# Fitting a nanobody to a Fido domain, side chain by side chain

The surface covered by this nanobody was made of three pieces: a loop near the target's N-terminus, the helix following it, and a helical stretch much later in the chain. The target was a Fido domain-containing protein from the PVC group of bacteria, and the binder was a single antibody domain (VHH) of 122 residues. Every structure and every change in binding described here was predicted by computation, not measured.

Target sequence: MEQPAFLTWELMVVLHRISLEEWGGIDGVRDRAGLESALGSAENVFFYGGGDLHEIAAAYAFHLAESQGFLDGNKRTAIACATTFLEFNGCIDHAEDLVLYDAMIAIARQEMDKAGLAAVLRAQFPRR

Starting nanobody: EVQLQASGGGLVQAGGSLRLSCAASGSIRLYIYVAWYRQSPGKERELVAKSRSLTGGYADSVKGRFTISNDAAKNTVDLQMNSLKPEDTAVYYCNATRLWATDGIIAAEEVWGQGTQVTVSS

Residues are numbered sequentially along each chain, not by an antibody scheme. In the starting model, the nanobody's CDR3 loop lay against target residues A5, F6, T8, L11 and F88. CDR1 touched the target's I18, while CDR2 reached its E22, W23, I79 and E87. A script chose the replacements, and each variant was built on and compared with the best design so far, the incumbent.

## 1. I106L

For binding to the target, I106L in CDR3 was predicted to be detrimental. I106 had packed against the target's A5, F6, L11 and F88, and its backbone had hydrogen-bonded to F6 and T8. With leucine, the complex could not be modelled with confidence. Leucine is just as large and hydrophobic as isoleucine but branches farther from the backbone, which suggests that shape mattered here.

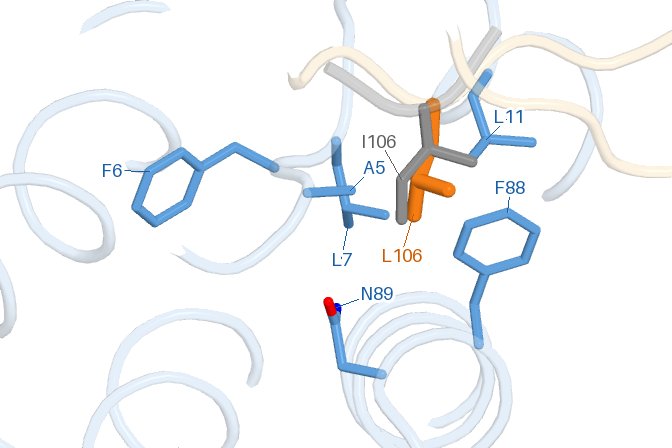
I106L near target F6, L11 and F88, with the old side chain in gray, the new one in orange and target residues in blue. Throughout, dashed lines are the polar contacts of just the one model drawn; some don't hold up in repeat predictions, and the text doesn't count them.

## 2. R52G and I106L

The prediction for R52G with I106L was impaired binding, again without a reliable pose. R52, in CDR2, had formed a salt bridge with the target's E87, which glycine cannot do. Since I106L was unfavorable by itself, the cost of losing that bridge could not be read off.

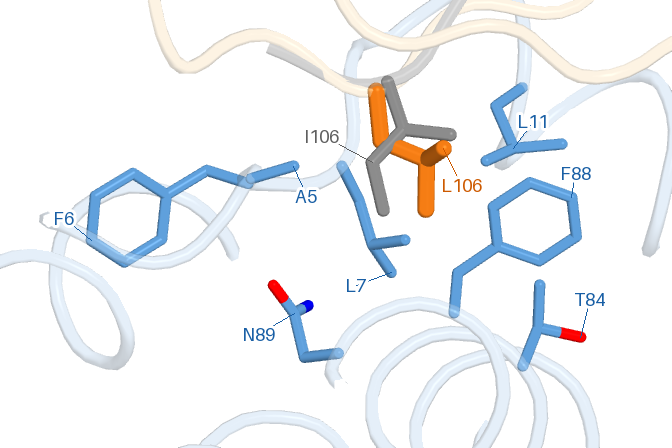
I106L beside target F6, L11, T84 and F88.

## 3. T55R, A101V and I106Y

The predicted affinity conferred by T55R, A101V and I106Y trailed that of the incumbent. T55 in CDR2 had rested on the target's W23, and A101 in CDR3 on its F88. All three new side chains were larger, so crowding was plausible, but no dependable pose emerged to show where.

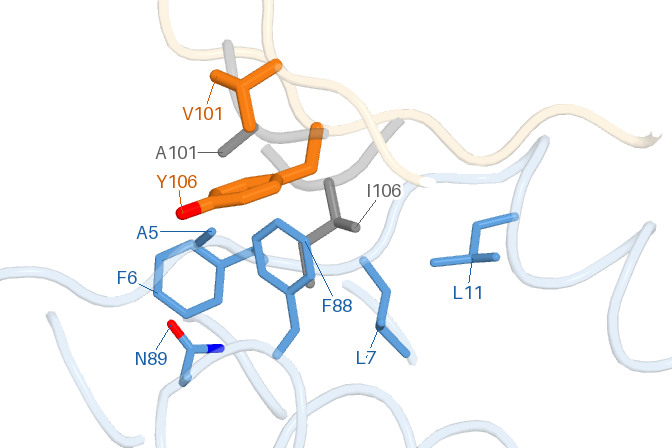
I106Y and A101V, laid onto the earlier design's pose, near target F6, L11 and F88.

## 4. G104I and I106L

G104I together with I106L was computed to be detrimental. Both original residues had made backbone hydrogen bonds with the backbone of the target's F6, and the variant's placement was uncertain. Isoleucine allows fewer backbone conformations than glycine, though I106L alone could have accounted for the result. The starting design remained the incumbent.

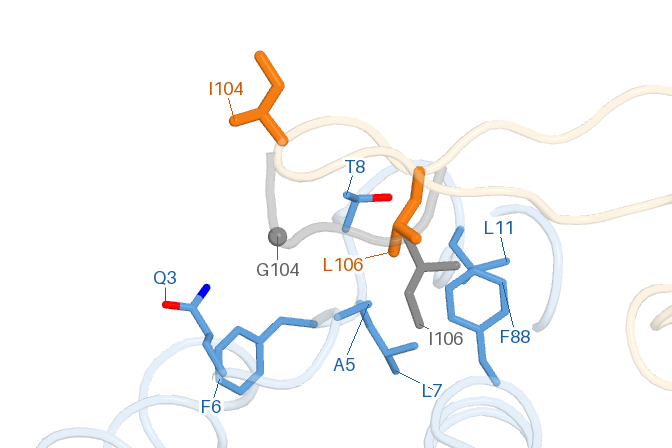
I106L and G104I alongside target A5, F6, T8 and L11.

## 5. L54K and A107Y

For L54K with A107Y, the model indicated improved binding, and this variant became the incumbent. In CDR2, L54 had packed on the target's I79, whereas K54 formed a salt bridge with its D97. Position 107 in CDR3 had no consistent target contact before or after. Elsewhere, the nanobody's L30 gained contact with target F88. A positive charge near an acidic residue was the likeliest explanation, although neither replacement was tested alone.

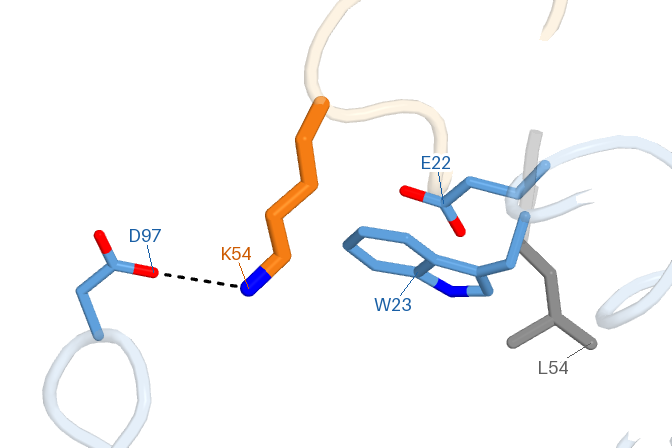
L54K near target E22, W23 and D97, with the old binder laid onto the new pose.

## 6. I32M and L99P

With I32M and L99P, predicted affinity fell below the incumbent's. In CDR1, I32 had only grazed the target, while M32 packed on its L11, L15 and I18. In CDR3, P99 kept leucine's contact with target F88 but exchanged L11 for T84. The nanobody's I106 also gained packing on target L7 and a backbone bond to T8. These contacts did not explain the decline, though proline may have strained the loop.

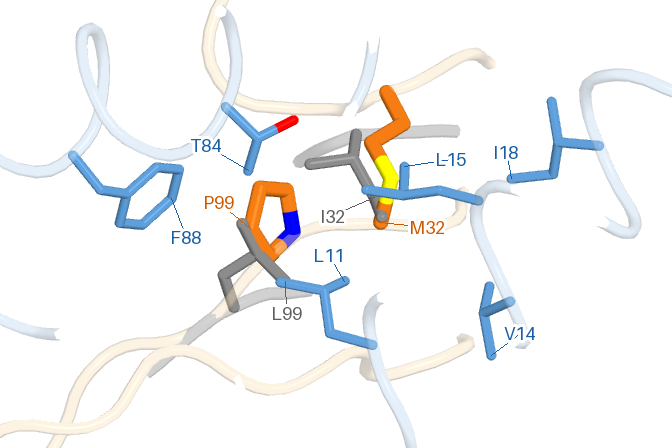
I32M and L99P among target L11, L15, I18, T84 and F88.

## 7. L99V

On its own, L99V was predicted to be strongly detrimental. L99 had packed against the target's L11 and F88, and the valine variant had no trustworthy pose. Valine is shorter and branches next to the backbone, so it may have fitted poorly with the surrounding residues of this particular design.

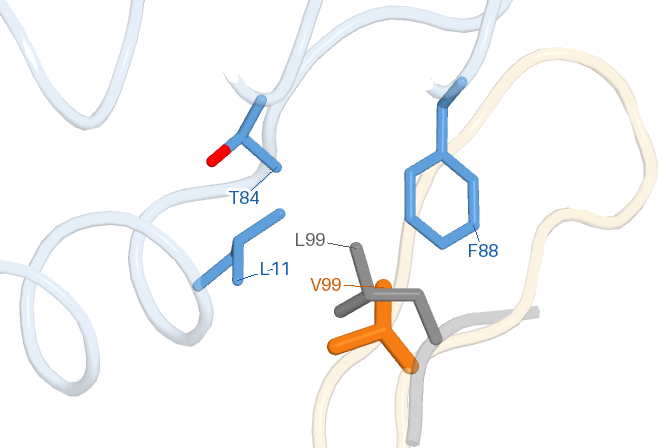
L99V with target L11, T84 and F88.

## 8. L30K, I32L and L99I

The model's verdict on L30K, I32L and L99I was impaired binding. L32 packed on the target's V14, L15 and I18, and I99 preserved the contacts with L11 and F88. However, K30 in CDR1 lost leucine's hold on target F88, as did the unchanged A101. Putting a charge beside this hydrophobic ring may have been the problem, but the replacements were not separated.

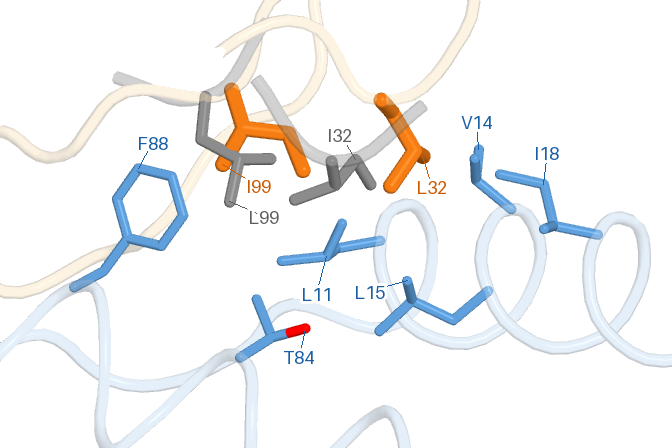
L99I and I32L facing target L11, V14, L15, I18 and F88.

## 9. G104P

The affinity expected from G104P trailed the incumbent's by a wide margin, and no convincing pose was found. G104 had paired with the backbone of the target's F6. Proline has no amide hydrogen to donate and locks its own backbone, so it probably could not reproduce glycine's geometry there.

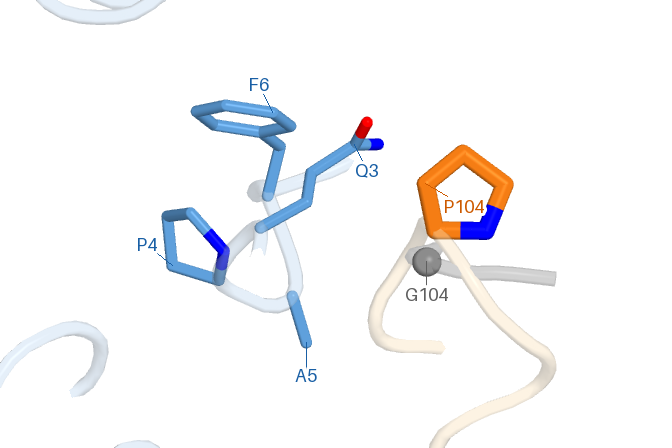
G104P next to target Q3, P4, A5 and F6.

## 10. G104L, I105V and I106Y

For binding, the combination of G104L, I105V and I106Y was computed to be strongly detrimental. It rewrote the CDR3 segment that had run along the target's A5, F6 and T8, and left the pose unresolved. No single replacement could be blamed, but the result was consistent with a need for glycine at 104 and a limited choice of shapes at 106.

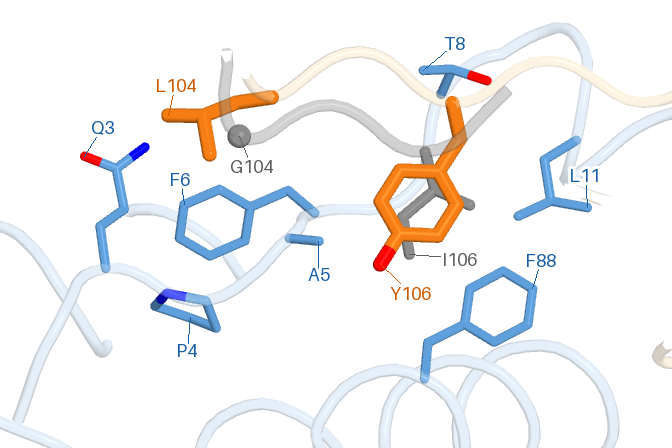
I106Y and G104L near target A5, F6, T8, L11 and F88.

## 11. A108Y

The prediction for A108Y was improved binding, making it the new incumbent. In CDR3, the small A108 had touched only the target's L11. Tyrosine kept that contact and extended across E10 and V14. Because this was the only change, the gain belonged to it, probably because a broad ring covered helix surface that alanine had left exposed.

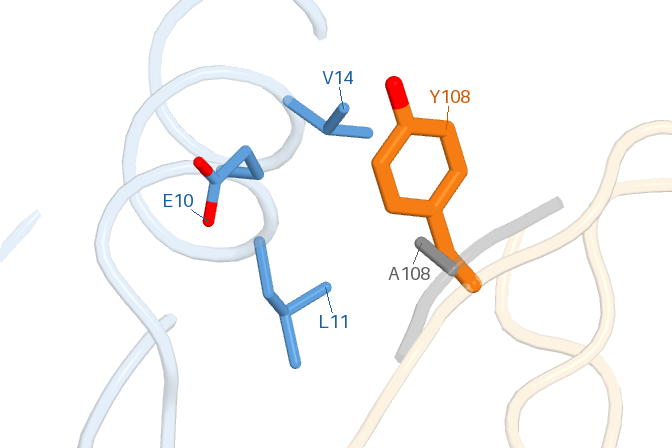
A108Y against target E10, L11 and V14.

## 12. R52I, W100F and I106M

The predicted affinity conferred by R52I, W100F and I106M exceeded that of the incumbent, and all three were carried forward. By this stage R52 was packing on the target's I18 rather than bridging to E87. Isoleucine kept I18 and added E22. Position 100 in CDR3 only brushed target F88 with either ring.

M106 retained isoleucine's packing and backbone bonds and also reached target L7. An unbranched, flexible chain may have adapted to this hydrophobic site better than leucine had, though the credit could not be divided among the three replacements.

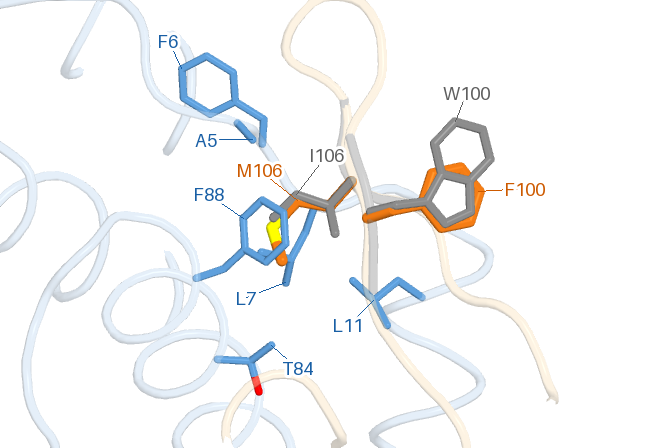
I106M and W100F near target F6, L7, L11 and F88.

## 13. L99V and I105L

L99V paired with I105L was predicted to be beneficial, and this variant took over as incumbent. V99 held the same target residues as leucine, L11 and F88. I105 had made only glancing contacts, whereas L105 packed on target T8. The neighboring M106 gained a bond to the backbone of T8 and packing on target T84, while the nanobody's T55 lost a hydrogen bond to target E22.

L99V alone had fared very poorly in variant 7. Its effect therefore seemed to depend on context, either I105L or the replacements accepted in between.

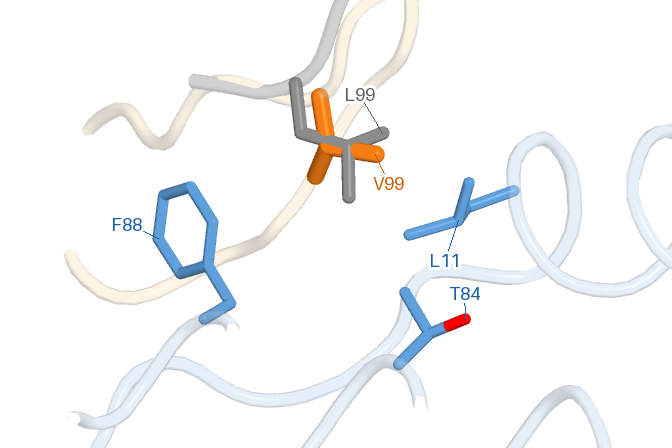
L99V beside target L11, T84 and F88.

## 14. Y107M

For Y107M, the model indicated essentially unaltered binding, so the incumbent stayed. Y107 had come to rest on the target's T8, which methionine hardly reached, and M106 lost its bond to the T8 backbone. Those contacts apparently contributed little, or their loss was offset.

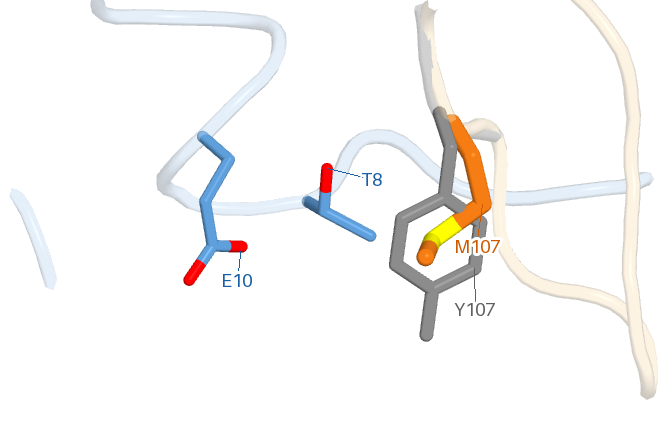
Y107M near target T8 and E10.

## 15. Y108W

Predicted affinity with Y108W roughly equalled the incumbent's, and tyrosine was kept. Tryptophan covered the same target residues, E10, L11 and V14, and added a hydrogen bond to the E10 backbone. Meanwhile, the nanobody's K50 lost its packing on target E21. Either aromatic ring seemed sufficient to cover this patch.

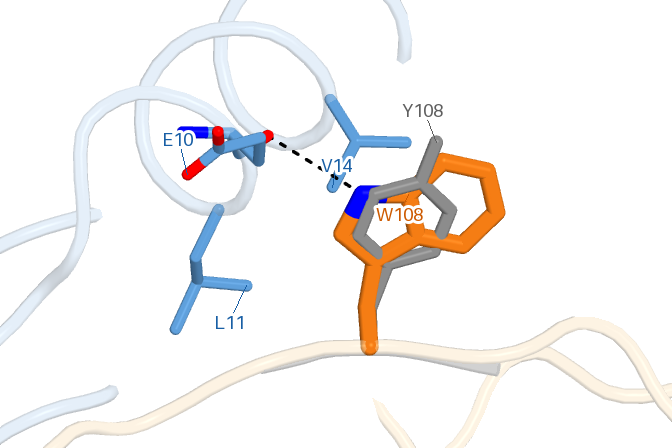
Y108W over target E10, L11 and V14.

## 16. K50G, Y107F and Y108R

Together, K50G, Y107F and Y108R were computed to be strongly detrimental. K50 in CDR2 had held the target's E21 through a salt bridge, packing and a hydrogen bond to its backbone, all of which disappeared with glycine. F107 still packed on target T8. R108 kept L11 and V14 but lost E10, despite their opposite charges.

In CDR1, R29 also let go of target F88, and L30 of E87. Removing the lysine was a plausible main cause, but losing the ring at 108 may have contributed.

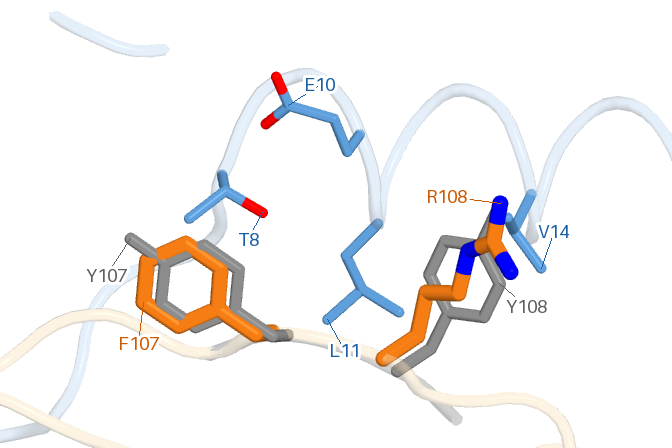
Y108R and Y107F facing target T8, E10, L11 and V14.

## 17. Y33R, K54H and M106R

The prediction for Y33R, K54H and M106R was severely impaired binding, with no credible pose. Y33 in CDR1 had packed on the target's I18 and E21 and hydrogen-bonded to E21. K54 had been forming a salt bridge, by now with target D93, which a mostly neutral histidine would struggle to maintain. M106 had sat among the target's A5, F6, L7, L11, T84, F85 and F88. Burying arginine's charge there would probably be costly, though it was not tested alone.

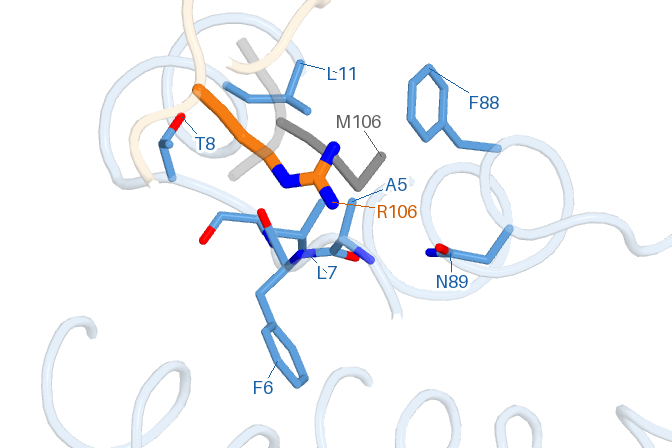
M106R, laid onto the earlier design's pose, among target F6, L7, L11 and F88.

## The best design

Variant 13 was the best overall, with far better predicted binding than the start and a confidently modelled interface. It carried R52I, L54K, L99V, W100F, I105L, I106M, A107Y and A108Y.

Final nanobody: EVQLQASGGGLVQAGGSLRLSCAASGSIRLYIYVAWYRQSPGKERELVAKSISKTGGYADSVKGRFTISNDAAKNTVDLQMNSLKPEDTAVYYCNATRVFATDGLMYYEEVWGQGTQVTVSS

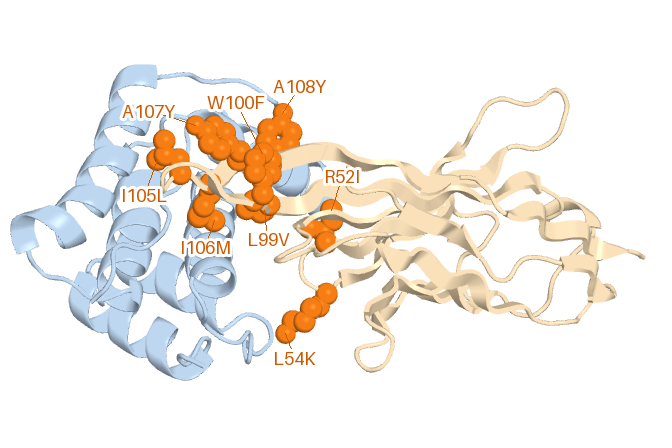
The whole final complex, with the target in pale blue, the binder in pale orange and side chains that differ from the start as orange spheres.

## What this target wants from a binder

The predictions favored a CDR3 that paired its backbone with the target's F6 and T8, with glycine at 104 and a well-fitting hydrophobic residue at 106. Methionine filled that role in the best design, reaching from the N-terminal loop to target L11 and F88. An aromatic ring at 108, either tyrosine or tryptophan, suited the helix face at target E10, L11 and V14. Position 107 was more forgiving.

Around that core, the favored design placed nonpolar side chains at 30, 99 and 101 against target F88, at 105 against T8, and at 32 and 52 against I18. Its lysines met acidic target residues, K50 at E21 and K54 at D93, while Y33 also hydrogen-bonded to E21. Most of these preferences came from combined replacements, so they are less certain than the one at 108.

The predictions argued most directly against proline at 104 and leucine at 106. More tentatively, they disfavored other replacements of G104, tyrosine or arginine at 106, a charge at 30, and removal of K50. Valine at 99 was favored only in the later setting, so it is best judged together with the rest of its loop.